# Shaping a minibinder against 2-methylcitrate dehydratase AcnD

Target: MDGEVDDDVGGELRPVGGSTAALTARVLHPGKGAGRTLSIPPVSFWGGIDGEGRIVDVHHPACGESIVGRALVLSTSKGSSSGSSVLAELIVNGRGPALLVVSEPDAVLVSGCLAAAEISGIRLPVVQVTAEDLERGGGSDLLAVDCVRTEIGALGELHEMSSPHESIVC

Starting binder: MADPPLTREELRAIEDELVEQHGDMPDTPFGQKIQGLIWGLRELLNRMREDETISIPELFDFLAERRRRRR

Co-folded model of the target and the binder:
């Protein structure tokens, strides 16, 4: 029995629990994670990301960036067949992102997460948002999701957060 | 996009990716775990009609129940 202002949800984006904004997100893989946002164009995990979690595709605009611990935002991965094993290995070795936010269903990413969960028990959340919300969420400082609960629940609130203080420069 | 569960097509794509990337290693301890996952997804897909969907919690409940029985 919650008994609080649970009802005032008439079309406004008010997150439960006092967070300032939440985006509706479809959960493609359960998990809990939070991290600094890294918004990038599609990347191939096969060949485009190394075993340390760095983007190494020299033609990718984010070449040199690390995905480790980040809220990684991209419309989908790139390349059809090889990325799930790279992602699974990164997750198992503790070098994966903290969460993945996509705008298209992505069998490569979900397969990698499923494999890693089977091998190690580590569950990396993957959520899908609209393309519009992908752009909005990619502009946030921090993103967080908590979708480990088996009840349906709101699987699918991607929480946008900013640094608790102003003046933090990137 | 209220409650868009996984479609059978999306689940098939996931199973196909697991087979392609991990299906060739059945005799290792990791390969056996992955093969069990593949068979679980395949079993679920064989029971679903083409227009049927499954929620993420239902999928994970199915896989957990199957894993418990196969231990």
């Amino acid at each position: 029995m919650d008994g609080e202002v649970d009802d005032d949800v008439g079309g406004e984006l008010r997150p439960v629990g006092g967070s300032t904004a939440a985006l509706t997100a479809r959960v493609l893989h359960p998990g809990k994670g939070a991290g600094r946002t890294l918004s990038i164009p599609p990347v191939s995990f096969w060949g485009g990301i190394d075993g340390e979690g760095r983007i190494v595709d020299v033609h990718h605009p984010a070449c040199g960036e690390s995905i480790v611990g980040r809220a990684l935002v991209l419309s989908t991965s790139k390349g059809s067949s090889s990325g799930s094993s790279v992602l699974a290995e990164l997750i198992v070795n503790g070098r994966g992102p903290a969460l993945l936010v996509v705008s298209e269903p992505d069998a490569v990413l979900v397969s990698g997460c499923l494999a890693a969960a089977e091998i190690s028990g580590i569950r990396l959340p993957v959520v899908q948002v609209t393309a519009e919300d992908l752009e909005r969420g990619g502009g946030s400082d921090l993103l967080a999701v908590d979708c480990v609960r088996t009840e349906i629940g709101a699987l699918g609130e991607l929480h946008e957060m900013s640094s608790p203080h102003e003046s933090i420069v990137c | 996009m209220a409650d868009p569960p996984l479609t059978r097509e999306e689940l098939r794509a996931i199973e196909d990716e697991l087979v392609e990337q991990h299906g060739d290693m059945p005799d290792t301890p990791f390969g056996q775990k992955i093969q069990g996952l593949i068979w679980g997804l395949r079993e679920l897909l064989n029971r679903m009609r083409e227009d049927e969907t499954i929620s993420i919690p239902e999928l994970f409940d199915f896989l957990a129940e199957r894993r418990r029985r196969r231990r």

The target is a protein from Brevibacterium yomogidense annotated as 2-methylcitrate dehydratase AcnD, possibly one domain of it. The site comprises a strand bearing Arg26, Val27 and Leu28, a serine-rich stretch from Ser81 to Ser85, and a helical face from Ala107 to Ile119. The 71-residue binder meets it with an N-terminal segment and three helices.

All structures here are computer models, and all binding outcomes are predicted from them, not measured. Each variant is built on and compared with the incumbent, the best design so far.

## The helical face and the serine stretch

What happens when binder isoleucine 34 to alanine is combined with leucine 37 to tyrosine? Ile34 rests against target Ala115 and Ile119, and Leu37 against Leu114 and Glu118.

Prediction: The variant scores below the starting design and has no reliable pose. Shrinking one nonpolar side chain while enlarging its neighbor may spoil their fit.

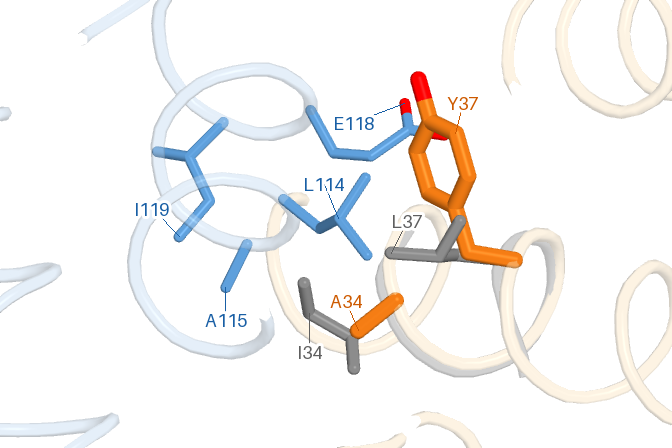
Isoleucine 34 to alanine and leucine 37 to tyrosine, laid onto the earlier pose by target Leu114, Ala115, Glu118 and Ile119, with old side chains gray, new ones orange and target residues blue. Dashes in these pictures mark polar contacts in a single prediction; only those that persist from model to model count as bonds in the text.

What about binder proline 4 to serine, leucine 6 to phenylalanine and glutamine 21 to glutamate? Pro4 makes a backbone hydrogen bond with target Arg26, Leu6 grazes Arg26 and Leu28, and Gln21 hydrogen-bonds to Ser81 and Ser85.

Prediction: Binding is predicted to improve greatly, and all three substitutions enter the incumbent. Ser4 keeps the Arg26 bond, Phe6 packs against Leu28, and Glu21 bonds to Ser85 and the Ser82 backbone. Binder Arg70 also gains a salt bridge to Glu118. Both the larger ring and the carboxylate could contribute.

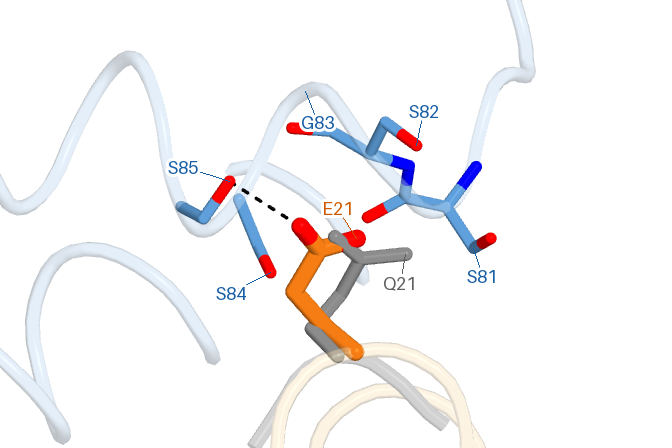
Glutamine 21 to glutamate, beside target Ser81 through Ser85.

How does the binder respond to isoleucine 14 to tyrosine with leucine 37 to glutamate? Ile14 sits against target Ala107, Val110 and Ser111, while Leu37 meets Leu114 and Glu118.

Prediction: The calculation strongly disfavors the pair and cannot place the binder confidently. Tyrosine may be too bulky, and Glu37 would bring negative charge toward Glu118.

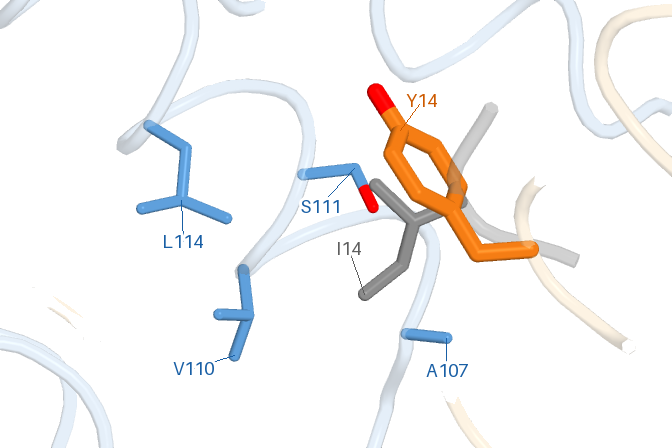
Isoleucine 14 to tyrosine, near target Ala107, Val110, Ser111 and Leu114.

What follows from binder phenylalanine 6 to histidine, glutamate 21 to glutamine and phenylalanine 30 to isoleucine? The rings touch target Leu28 and Ile119, respectively, and Glu21 bonds to Ser82 and Ser85.

Prediction: This variant is predicted to bind far worse, with no dependable pose. It alters two positions from the earlier gain, which may explain the drop, though Ile30 could share responsibility.

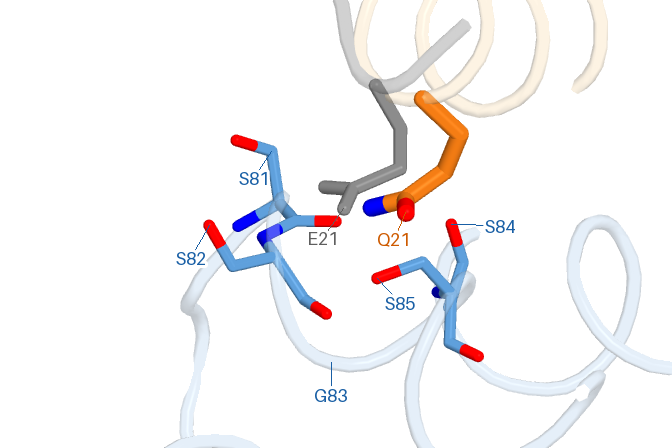
Glutamate 21 to glutamine, laid onto the earlier pose by target Ser81 through Ser85.

What does binder glutamate 17 to asparagine do alone? Glu17 lies against target Ser81, Ser84, Val108 and Ser111.

Prediction: The substitution is predicted to be neutral, so the incumbent stays. Asn17 keeps similar neighbors and hydrogen-bonds to Ser84, suggesting that this position does not need a charge.

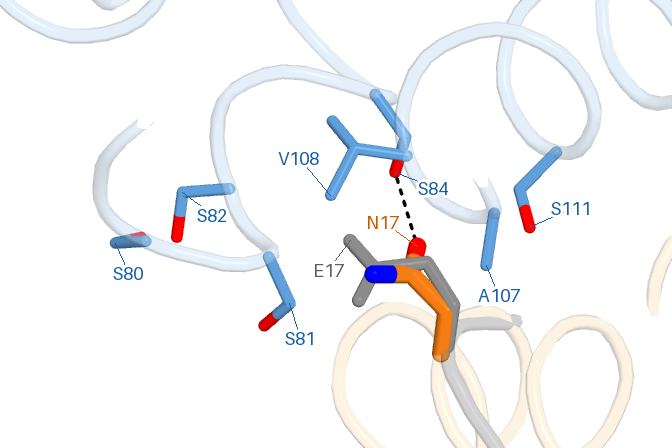
Glutamate 17 to asparagine, among target Ser81, Ser84, Val108 and Ser111.

And binder histidine 22 to phenylalanine, also alone? His22 packs against just target Ser85.

Prediction: Phenylalanine is predicted to boost binding and is carried forward. It reaches Ser84, Ser85, Ala88 and Ala115. These small residues probably leave room for a nonpolar ring to bridge the serine stretch and the helical face.

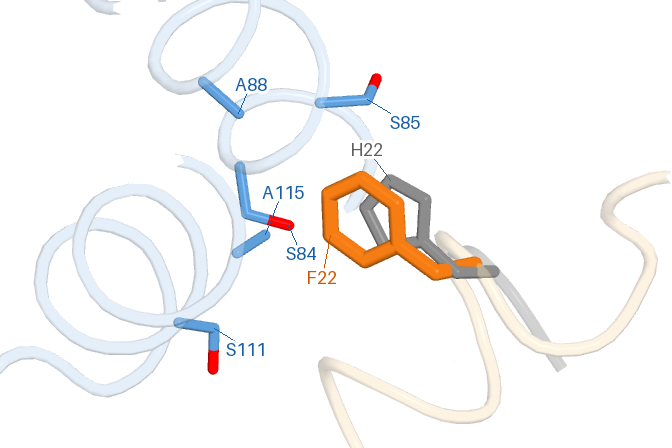
Histidine 22 to phenylalanine, among target Ser84, Ser85, Ala88 and Ala115.

## The binder's third helix and its neighbors

How does binder glutamate 20 to arginine fare with isoleucine 56 to valine? Glu20 only brushes target Ser81, and Ile56 touches Val27 and Pro30.

Prediction: The pair scores above the incumbent and replaces it. Arg20 has no lasting target contact and Val56 retains only Val27, so the contacts do not explain the gain.

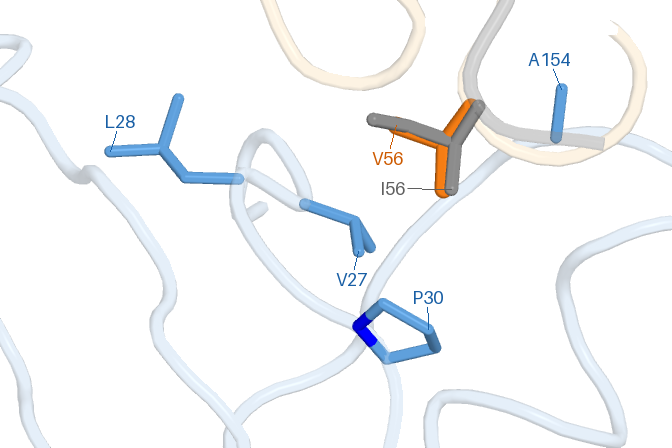
Isoleucine 56 to valine, near target Val27, Leu28 and Pro30.

What comes of binder glutamate 17 to glutamine plus phenylalanine 60 to methionine? Glu17 now bonds to target Ser84 and touches Val108 and Ser111, while Phe60 covers His29, Pro30 and Leu114.

Prediction: The calculation favors this variant, and both substitutions are kept. Gln17 adds a hydrogen bond to the Ser81 backbone, and Met60 lies against Pro30 and Arg149. An amide alone is not enough, given the neutral asparagine result, so glutamine's longer reach or the methionine may be responsible.

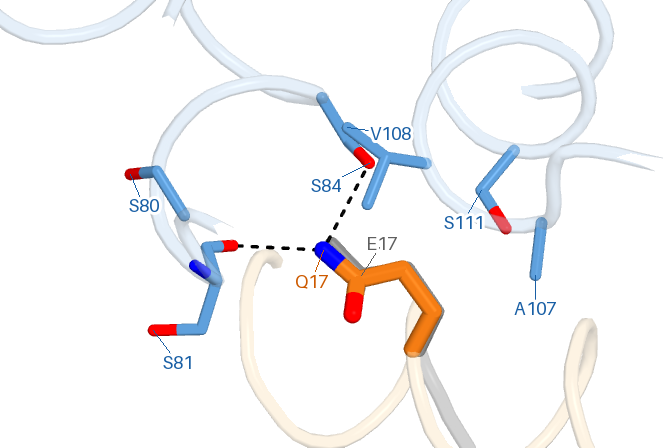
Glutamate 17 to glutamine, among target Ser81, Ser84, Val108 and Ser111.

What is the effect of binder phenylalanine 6 to methionine, leucine 18 to phenylalanine and leucine 37 to glutamate? Phe6 contacts target Leu28, Leu18 contacts Ser111, and Leu37 contacts Leu114 and Glu118.

Prediction: The combination is predicted to diminish binding sharply, and no convincing pose emerges. Glutamate near Glu118 is again a suspect, although a ring at 18 could also crowd the interface.

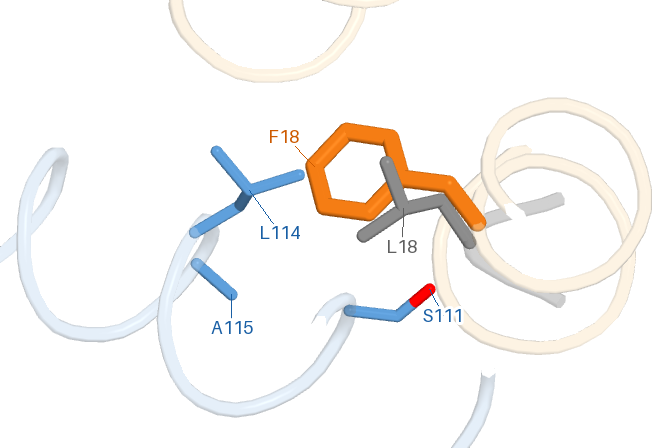
Leucine 18 to phenylalanine, near target Ser111, Leu114 and Ala115.

Does it matter if the binder takes lysine 33 to leucine and leucine 63 to glutamate? Lys33 skims target Glu118 and Ile119, and Leu63 skims Leu114.

Prediction: The variant scores far below the incumbent, and its placement is uncertain. It removes positive charge and adds negative charge near Glu118's part of the site, a plausible penalty. Leu63 may also support the binder's fold.

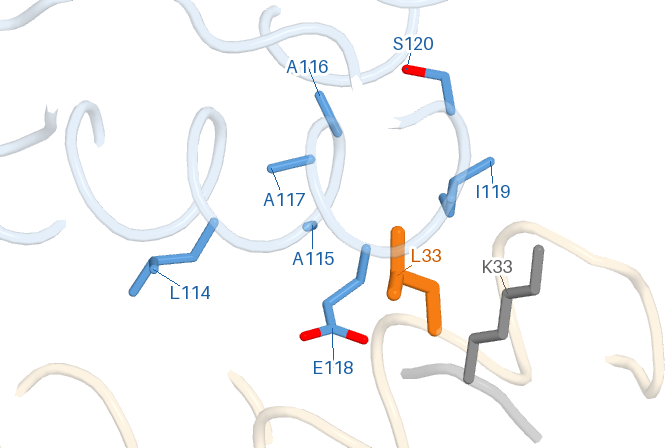
Lysine 33 to leucine, laid onto the earlier pose by target Leu114 through Ser120.

What about binder proline 57 to serine with leucine 63 to valine? Pro57 rests on target Gly153 and Ala154, while Leu63 has just its faint Leu114 contact.

Prediction: These substitutions are predicted to be strongly deleterious. Ser57 only grazes Thr150 and Glu151, and Val63 hardly reaches Glu118. Lost proline packing may matter, as may valine's poorer suitability for a helix.

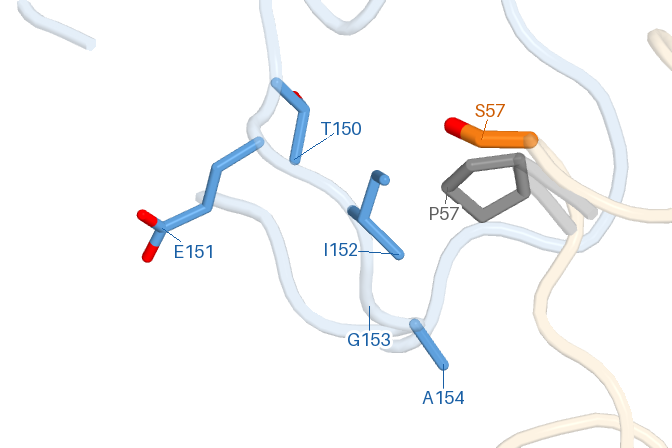
Proline 57 to serine, beside target Thr150 through Ala154.

## The strand edge and the charged contacts

How do binder proline 5 to arginine and phenylalanine 30 to glutamine work together? Pro5 makes a backbone hydrogen bond with target Arg26, and Phe30 leans on Ile119.

Prediction: The variant is predicted to bind better and becomes the incumbent. Both contacts persist, while binder Ser4 trades its Arg26 bond for one to the Val27 backbone. Removing proline may let the segment settle along the target strand, but Gln30's share is unknown.

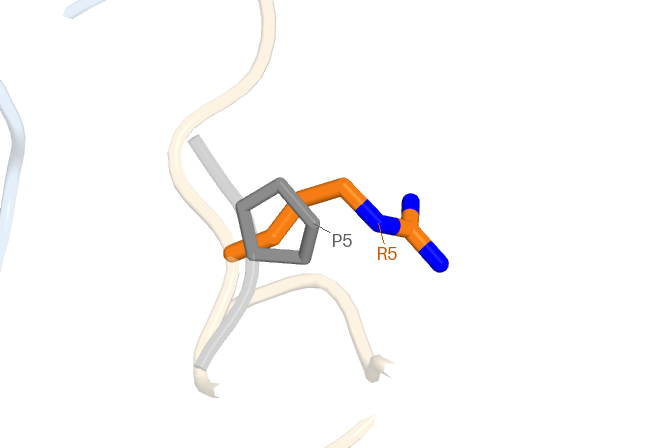
Proline 5 to arginine, with no target residue close enough to be drawn.

What does binder lysine 33 to glutamate do by itself? Lys33 now lies against target Glu118.

Prediction: The charge reversal is disfavored by the calculation. Glu33 sits close to Glu118, so repulsion is the likely cause. Binder Glu21 also loses its bonds to the backbone of Gly83, Ser84 and Ser85, while gaining one to Ser82.

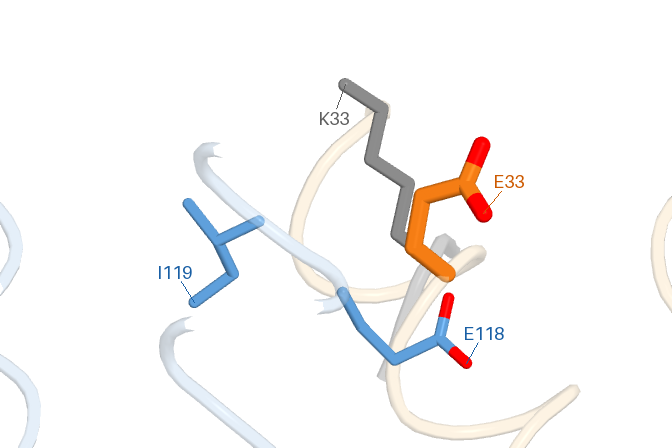
Lysine 33 to glutamate, beside target Glu118 and Ile119.

What if the binder receives glutamate 21 to lysine and leucine 63 to proline? Glu21 bonds to the backbone of target Gly83, Ser84 and Ser85 and to both serine side chains. Leu63 lightly touches Leu114.

Prediction: The pair scores far below the incumbent, without a trustworthy pose. Lysine cannot accept hydrogen bonds as a carboxylate does, and proline may break the third helix.

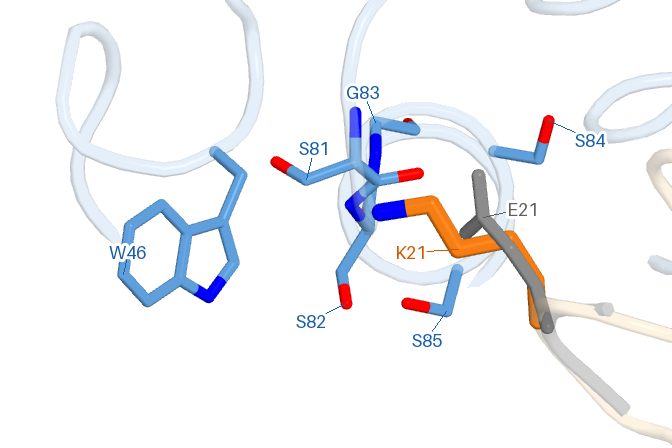
Glutamate 21 to lysine, laid onto the earlier pose by target Trp46 and Ser81 through Ser85.

## Packing at the center and the rim

What results from binder leucine 18 to methionine, phenylalanine 22 to aspartate and leucine 37 to alanine? Leu18 meets target Ser111, Phe22 spans Ser84, Ser85, Ala88 and Ala115, and Leu37 meets Leu114 and Glu118.

Prediction: Far weaker binding is predicted, and the model finds no firm arrangement. The variant probably gives up too much nonpolar packing while placing a charge against alanines.

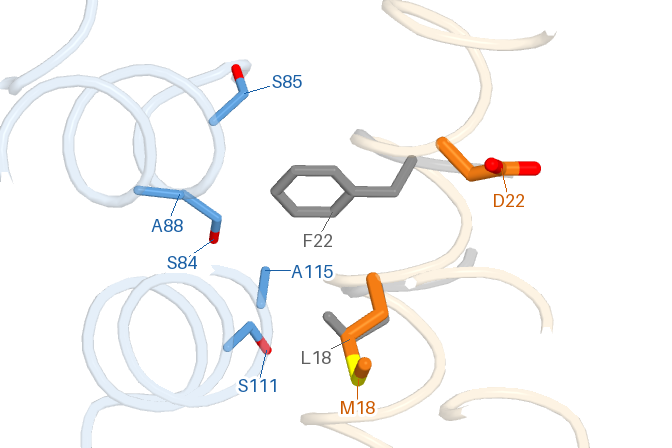
Phenylalanine 22 to aspartate and leucine 18 to methionine, laid onto the earlier pose by target Ser84, Ser85, Ala88, Ser111 and Ala115.

How does binder glutamate 10 to methionine combine with leucine 63 to arginine? Glu10 forms a salt bridge with target Arg26, and Leu63 sits at the fringe of Leu114.

Prediction: The calculation disfavors this heavily. Met10 packs against Pro105 and Arg63 pairs with Glu118, but the Arg26 bridge and binder Ser4's contacts with Val27 disappear. The new bridge apparently cannot offset those losses or the removal of Leu63.

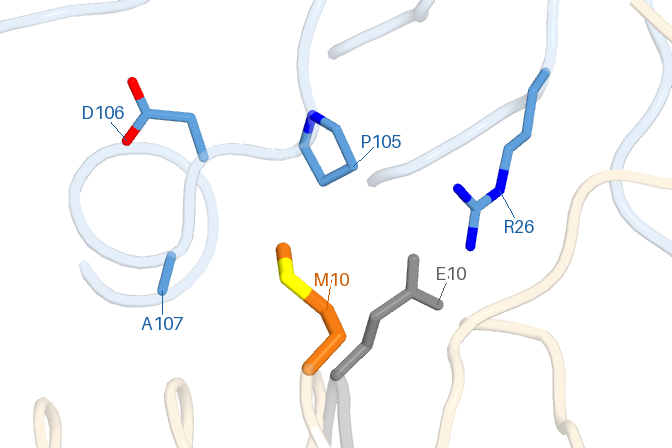
Glutamate 10 to methionine, near target Arg26, Pro105, Asp106 and Ala107.

What about binder serine 4 to aspartate, glutamate 10 to aspartate and phenylalanine 22 to tryptophan? Ser4 touches target Arg26 and bonds to Val27, Glu10 pairs with Arg26, and Phe22 covers Ser84, Ser85, Ala88 and Ala115.

Prediction: This variant is predicted to bind worse. Trp22 keeps the same partners, but Asp4 switches to the Ala154 backbone and Asp10 scarcely reaches Arg26. Aspartate may be too short for the salt bridge.

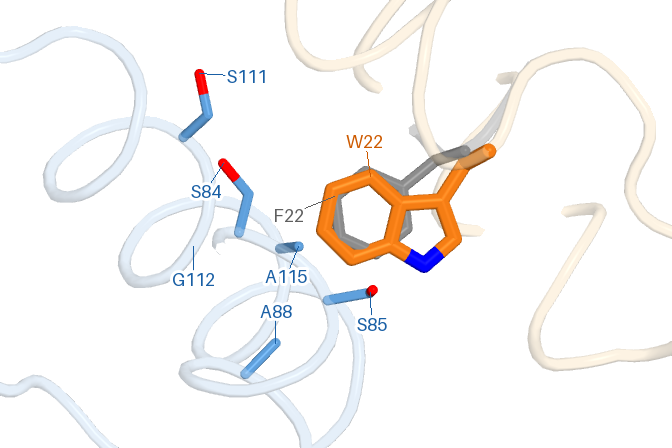
Phenylalanine 22 to tryptophan, among target Ser84, Ser85, Ala88 and Ala115.

What follows from binder aspartate 3 to tyrosine, alanine 13 to glycine and lysine 33 to tyrosine? Asp3 brushes target Gly153 and Leu155, Ala13 brushes Ala107, and Lys33 contacts Glu118.

Prediction: The trio is predicted to be highly deleterious. Tyr3 lies on Arg26 and Tyr33 on Glu118, while Gly13 stays marginal and binder Ser4 loses Val27. The missing positive charge, a shifted N-terminal segment or a helix loosened by glycine could each contribute.

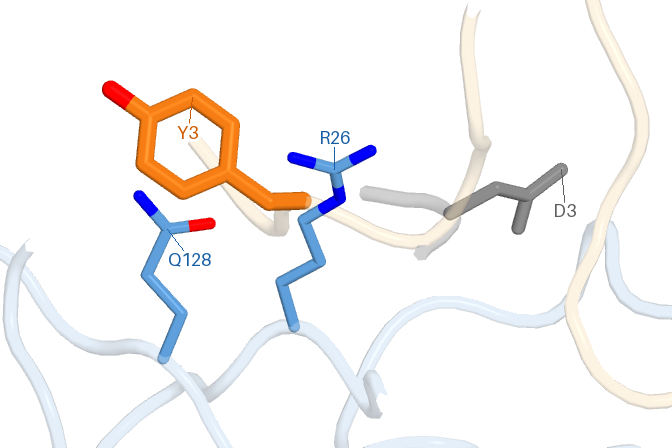
Aspartate 3 to tyrosine, with the old binder laid onto the new pose, near target Arg26 and Gln128.

## What the target asks of a binder

The best design is the incumbent formed by adding Arg5 and Gln30. It scores far above the starting binder, and its interface is modelled with confidence.

Final binder: MADSRFTREELRAIEDQLVREFGDMPDTPQGQKIQGLIWGLRELLNRMREDETISVPELMDFLAERRRRRR

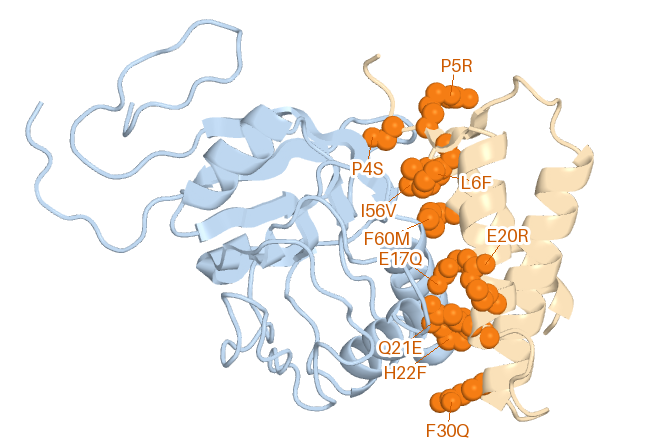
The whole final complex, with the target pale blue, the binder pale orange and side chains that differ from the start as orange spheres.

At the serine stretch, the predictions favor hydrogen-bonding side chains: glutamate at binder position 21 and glutamine at 17, though neither is tested alone. Phenylalanine at 22, reaching target Ala88 and Ala115, is the only gain traced to a single substitution.

Along the helical face, they favor keeping the binder's aliphatic Ile14, Leu18, Ile34 and Leu37. Target Glu118 is best surrounded by positive charge, supplied by binder Lys33, Arg67 and Arg70.

At the strand, the favored arrangement has binder Ser4 and Arg5 hydrogen-bonding to target Val27 and Arg26, Phe6 against Leu28, and Glu10 long enough to pair with Arg26. Binder Val56, Pro57 and Met60 add nonpolar packing at the rim.

The predictions argue against acidic side chains near Glu118, a lost carboxylate at 21 and helix-breaking substitutions. Every variant replacing Leu37 or Leu63 also scores lower, although always alongside other substitutions, so even a residue with as little target contact as Leu63 deserves caution.